# Nanobody variants against a bacterial DUF721 protein

An arginine juts from a helix of the target, a bacterial DUF721 domain-containing protein, placing a positive charge beside a stretch of leucine, isoleucine and valine side chains. The binder studied against this mostly helical site is a nanobody (VHH). All structures and binding effects here are computed, and none is measured.

Target sequence: MRRSKTQKIEELVKIVLKEQGLDVKLKELELIKAWEVVIGKNVANATTNLYVKNRKLYVQLRSSIIRNELMLIKTGLIRALNKEVDEQVIDDIVVR

Starting nanobody: DVQLVESGGGLVQPGGSLRLSCAASGFLFVTFIMGWFRQAPGKEREFIGAINEQLGRTYYADSEQGRFTISRDNSKNTLYLQMNSLRPEDTAVYYCAKHKGLLGRVYGVSDYDYWGQGTLVTVSS

Numbering is sequential along each chain and follows no antibody scheme. Every substitution is in the binder, and each round is compared with the template, the best design up to that point.

## Round 1: V30D

Variant V30D, modelled against the target, shows a large gain in predicted affinity. The starting design has no reliable placement on the target, so the contacts of V30 in CDR1 are unknown. In the variant, D30 forms a salt bridge with target R79. A carboxylate complements arginine's positive charge as valine cannot, and this pairing plausibly helps fix the binder's orientation. V30D enters the template.

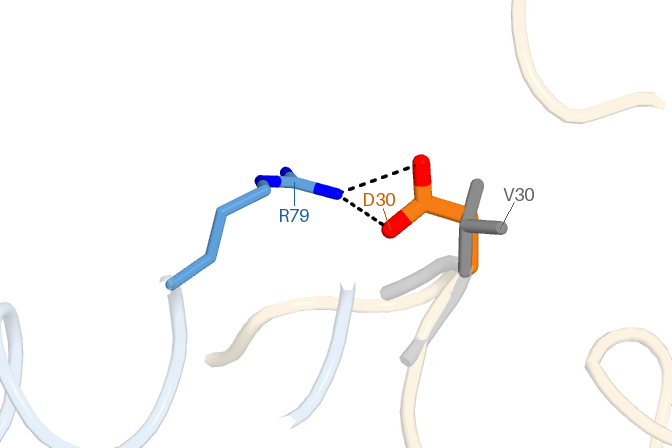
V30D beside target R79, with the old side chain in gray, the new one in orange and the target residue in blue. The close-ups each come from a single predicted structure, whose polar contacts are dashed; the discussion ignores those that don't recur across predictions.

## Round 2: L103Y

The likely effect of L103Y is that binding gets neither stronger nor weaker. In CDR3, L103 lies against target I39, V43, E69, L70 and I73. Tyrosine trades target I39 for I66 and adds a hydrogen bond to E69.

Elsewhere, binder T31 gains a hydrogen bond to target R79, binder L102 leaves target V38 and I73 for G76, and binder L55 loses target E69. The new contacts appear to offset the lost ones. The template keeps L103.

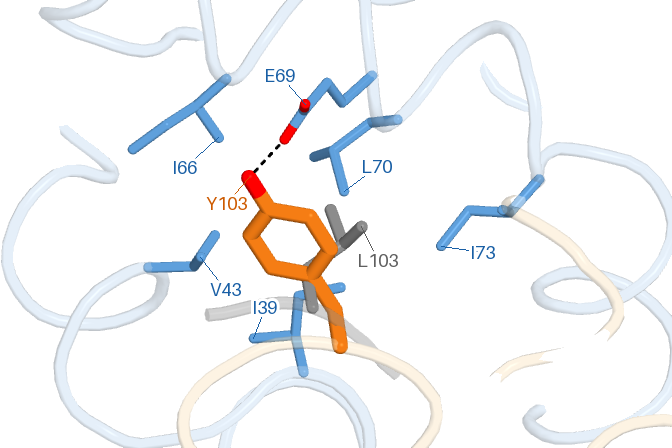
L103Y among target I39, V43, I66, E69, L70 and I73.

## Round 3: Q54S

Introducing Q54S is predicted to lower binding to the target. Q54, in CDR2, rests against target I73 and hydrogen-bonds to the backbone of target G76. Serine keeps the I73 contact but loses the hydrogen bond, probably because its polar group sits on too short a side chain. Q54 stays.

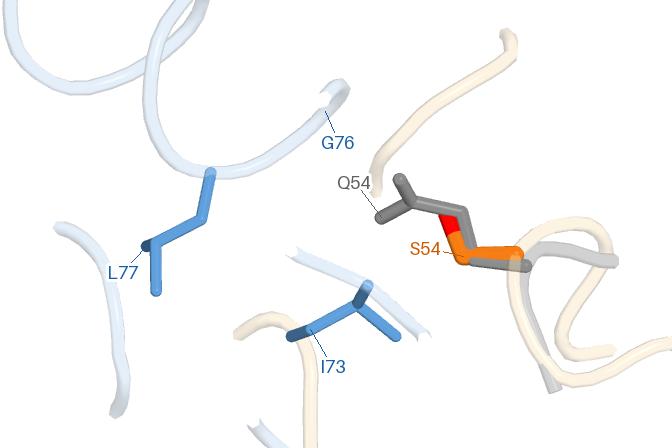
Q54S with target I73, G76 and L77.

## Round 4: T31V

Carrying T31V, the binder is expected to hold the target more strongly than the template does. Both side chains at this CDR1 position sit against target G76, where the absence of a side chain leaves the helix surface open. Valine has nearly the shape of threonine, with a methyl in place of the hydroxyl. Since the contact partner is unchanged, the gain may come from covering that surface with a wholly nonpolar group. T31V is carried forward.

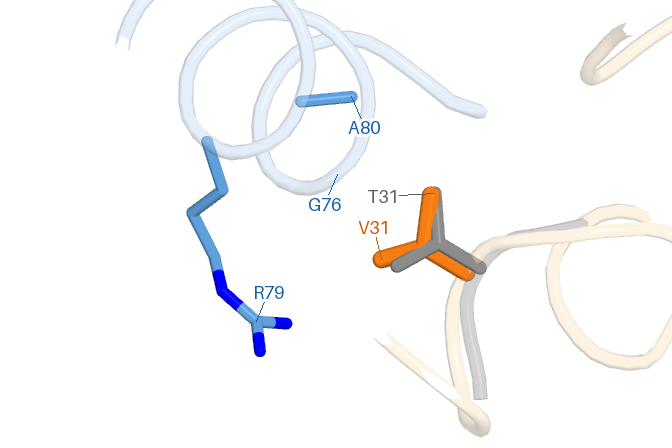
T31V near target G76, R79 and A80.

## Round 5: V31I+L55Y

With V31I+L55Y, predicted binding goes down sharply. In the template, binder V31 covers target G76, and L55 in CDR2 lies across target E69, L72 and I73. The variant cannot be placed on the target with confidence, leaving no new contacts to inspect. Both substitutions add bulk, so crowding is possible, but neither can be singled out. Neither is kept.

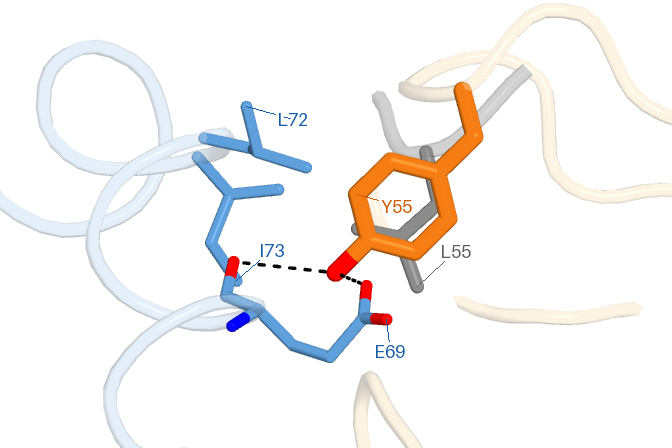
L55Y with target E69, L72 and I73.

## Round 6: R105P

For variant R105P, the computed result is a gain in affinity. R105, in CDR3, only grazes target N42, whereas proline settles against it. Nearby, binder L103 gains a backbone-to-backbone hydrogen bond with target I39. Proline restricts the chain's flexibility and may hold CDR3 in a shape suited to that pairing. R105P joins V30D and T31V in the template.

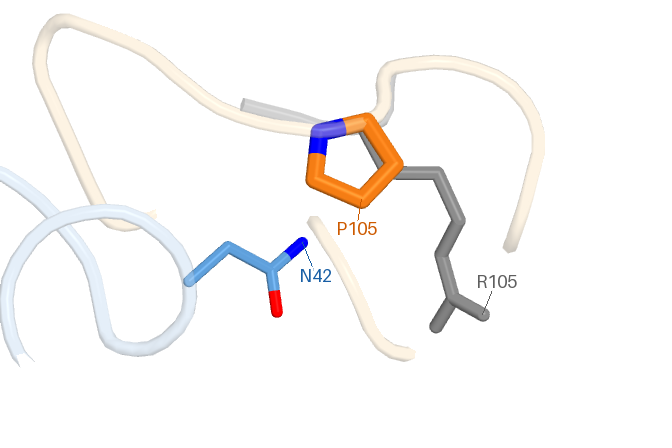
R105P beside target N42.

## Round 7: L28T

L28T is predicted to make binding much weaker. L28, in CDR1, nestles against target R79, A80 and K83, and threonine only skims the same residues. Although arginine and lysine have charged tips, their hydrocarbon stems can form a nonpolar patch with alanine. Threonine is probably too short and polar to cover it well. The template retains L28.

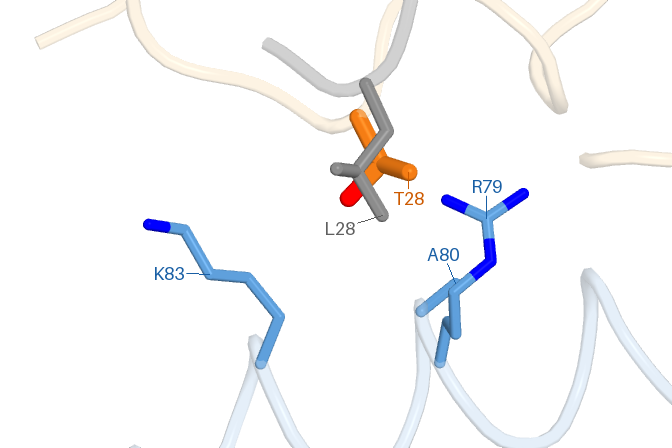
L28T with target R79, A80 and K83.

## Round 8: L28W

Introducing L28W is expected to lower binding greatly. Tryptophan still lies against target R79 but gives up leucine's contacts with target A80 and K83. Taken with L28T, this suggests that shape matters as well as nonpolar character: a small side chain falls short, and a broad, rigid ring fits the patch poorly. L28 again stays.

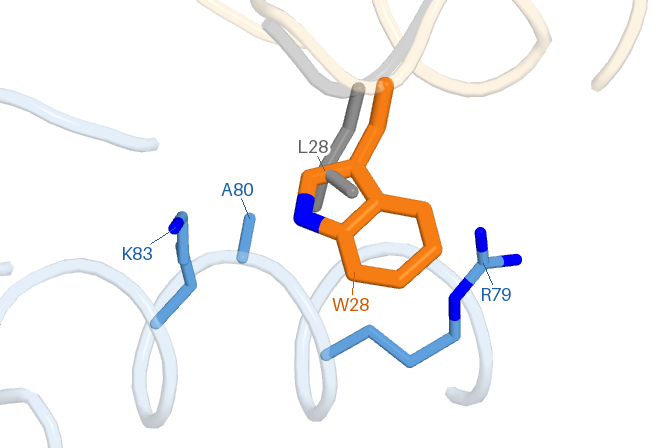
L28W with target R79, A80 and K83.

## Round 9: L55N

Carrying L55N, the binder forms a modelled interaction far weaker than the template's. Leucine spans target E69, L72 and I73, while asparagine retains only L72. The backbone hydrogen bond between binder L103 and target I39 also disappears, so the change reaches beyond CDR2. Asparagine is close to leucine in size, which points to its polar amide as a poor match for this largely nonpolar surface. The substitution is dropped.

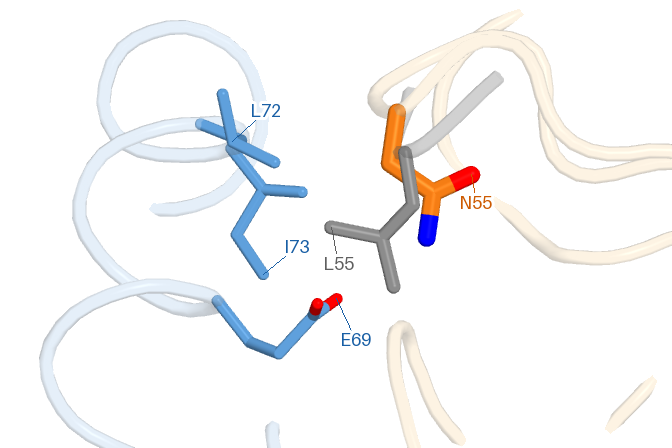
L55N beside target E69, L72 and I73.

## Round 10: D30S

With D30S, computed binding falls steeply. The salt bridge from binder D30 to target R79 gives way to a glancing contact. Serine is polar but shorter and uncharged. Both valine and serine rank far below aspartate here, which suggests that the position needs a negative charge within reach of the arginine. D30 remains.

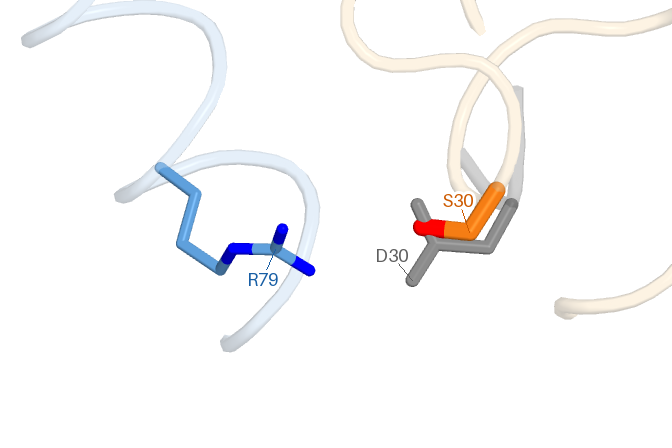
D30S beside target R79.

## Round 11: L55I+G101N

Variant L55I+G101N, set against the target, gives a gain in predicted affinity. G101, in CDR3, only brushes target V38, I39 and G40. Asparagine fits against target I39 and G40 and hydrogen-bonds to the backbone of target V37, near where the helix gives way to a loop.

In CDR2, isoleucine keeps target L72 but loses leucine's contacts with E69 and I73. Also lost are the salt bridge from binder R57 to target E69, the contact of binder L103 with target L70, and that of binder P105 with target N42. The asparagine's contacts may outweigh these losses, though this round alone cannot divide the credit. Both substitutions enter the template.

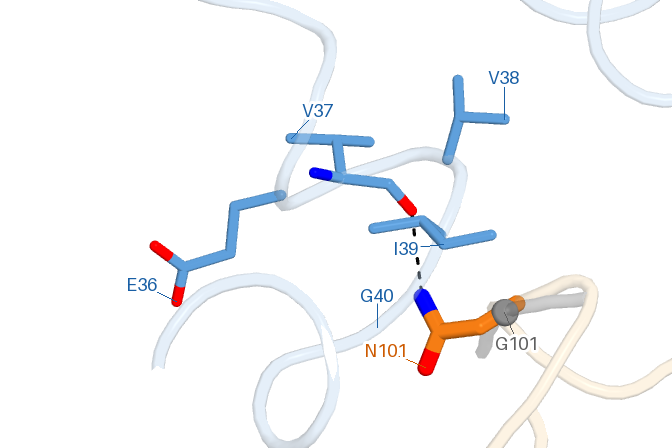
G101N along target E36, V37, V38, I39 and G40.

## Round 12: Q54L+N101G

The likely effect of Q54L+N101G is that binding gets much weaker. Returning binder position 101 to glycine removes the hydrogen bond to target V37 and leaves only faint contact with target V38, I39 and G40. At binder position 54, glutamine and leucine both touch target I73, and the glutamine's earlier hydrogen bond to target G76 is already absent in this template. The visible loss is in CDR3, but either substitution could contribute. The template is unchanged.

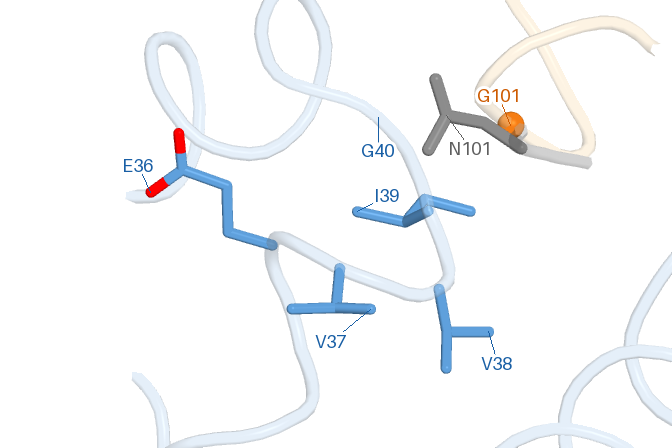
N101G with target E36, V37, V38, I39 and G40.

## Round 13: N101G

Introducing N101G alone is predicted to lower binding. Glycine again gives up the hydrogen bond to target V37 and the close fit against I39 and G40. Binder P105 regains target N42, evidently without making up the difference.

This isolates a benefit from N101, which stays. The drop is smaller than in round 12, implying that Q54L has a cost of its own, although the contacts do not explain it.

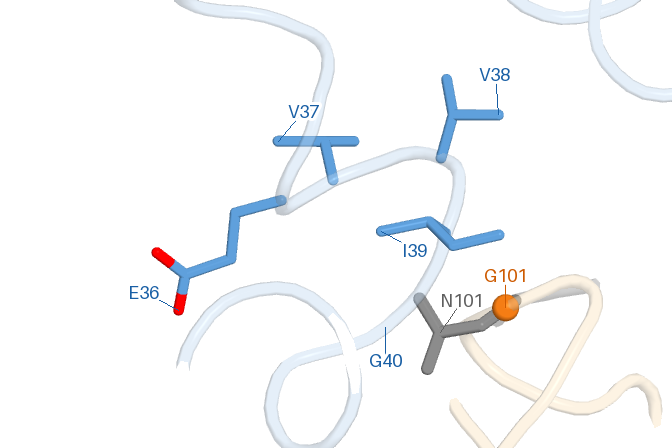
N101G beside the target segment from E36 to G40.

## Round 14: V31S

Carrying V31S, the binder is expected to interact with the target more weakly than the template does. Serine, like valine, sits against target G76, so the contacts alone do not distinguish them. Valine now ranks above both serine and threonine, consistent with a cost for partly burying a hydroxyl against this helix. V31 is retained.

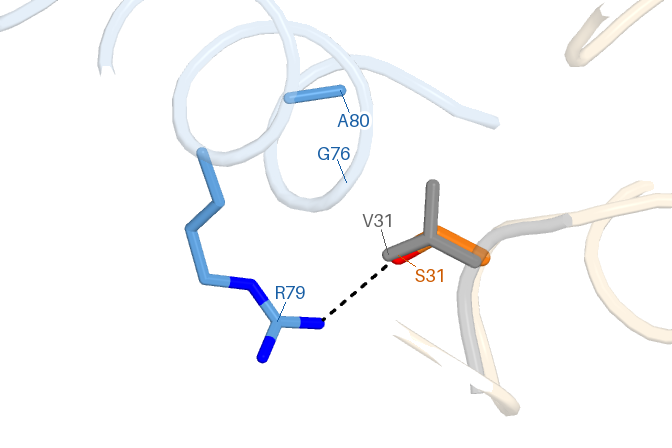
V31S near target G76, R79 and A80.

## Round 15: Q54L+I55F

With Q54L+I55F, predicted binding drops a long way. In the template, these CDR2 neighbours meet adjacent residues, binder Q54 on target I73 and binder I55 on target L72. The variant yields no trustworthy bound arrangement. Q54L is already suspect from round 12, and an aromatic ring at binder position 55 echoes round 5, but their effects cannot be separated here. Both are set aside.

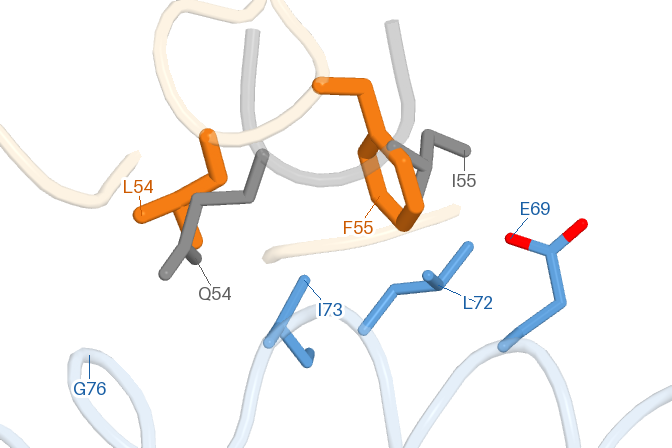
Q54L+I55F with target E69, L72, I73 and G76.

## Round 16: L103Y

Variant L103Y, modelled on the current template, shows a loss in predicted affinity. Binder L103 contacts target I39, V43, E69 and I73, and its backbone hydrogen-bonds to that of I39. Tyrosine keeps target V43 and E69 and adds a hydrogen bond to E69, but loses I73 and I39, including the backbone bond. Binder L102 also loses target I73, while binder R57 recovers its salt bridge with target E69.

The same substitution is neutral in round 2, where the template lacks the backbone bond to target I39. With CDR3 now seated differently, the bulky ring may have more to disrupt. L103 stays.

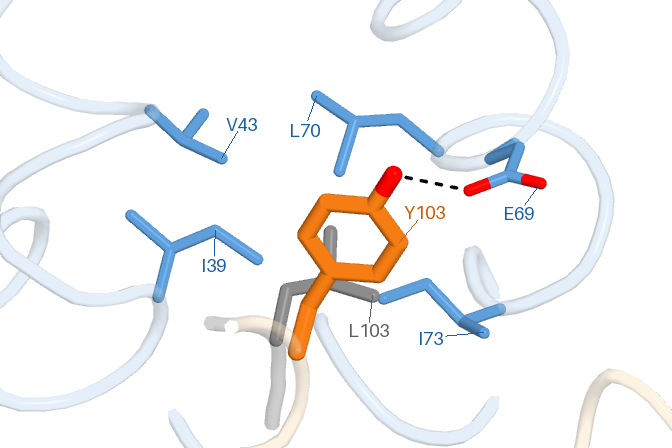
L103Y among target I39, V43, E69, L70 and I73.

## The top-ranked design

The best design of the series is the round 11 template, V30D+T31V+L55I+G101N+R105P. It ranks far above the start in predicted binding, and its interface is modelled with confidence.

Final sequence: DVQLVESGGGLVQPGGSLRLSCAASGFLFDVFIMGWFRQAPGKEREFIGAINEQIGRTYYADSEQGRFTISRDNSKNTLYLQMNSLRPEDTAVYYCAKHKNLLGPVYGVSDYDYWGQGTLVTVSS

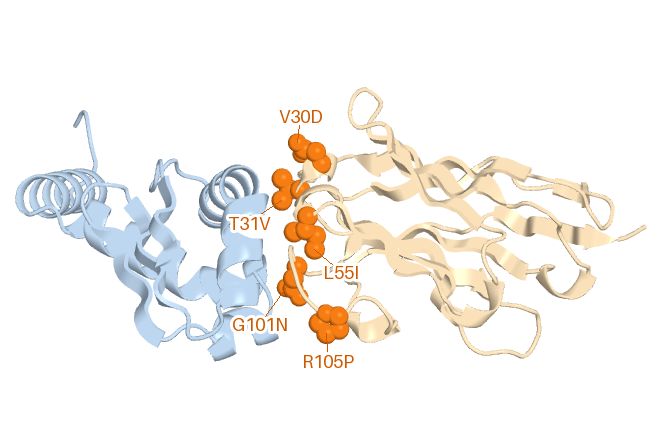
The whole final complex, with the target in pale blue, the binder in pale orange and the side chains that differ from the start as orange spheres.

## What this target wants from a binder

In CDR1, the predictions favor a negative charge flanked by aliphatic side chains. Binder D30 pairs with target R79, binder L28 fits against target R79, A80 and K83, and binder V31 covers target G76. In CDR2, they favor the long, polar glutamine at position 54, against target I73, and isoleucine or leucine at position 55, against target L72.

In CDR3, they favor hydrogen bonds to the target's backbone, supported by nonpolar contact. Binder N101 bonds to the backbone of target V37, while the backbones of binder L102 and L103 pair with those of target V38 and I39. The L102 side chain meets target V38, I73, L77 and A80, and that of L103 meets target I39, V43, E69 and I73. Proline is preferred to arginine at binder position 105, perhaps for loop shape, since its contact with target N42 does not persist in the final design.

The predictions argue against removing the binder's charge at position 30, shortening 54 or 101, placing threonine or tryptophan at 28, and putting a hydroxyl at 31 or an amide at 55. Leucine at 54, isoleucine at 31 and aromatic rings at 55 are doubtful, though they appear only in paired substitutions. Tyrosine at 103 is neutral at best. Across the nonpolar parts of this site, the predictions favor closely fitting aliphatic side chains over larger rings.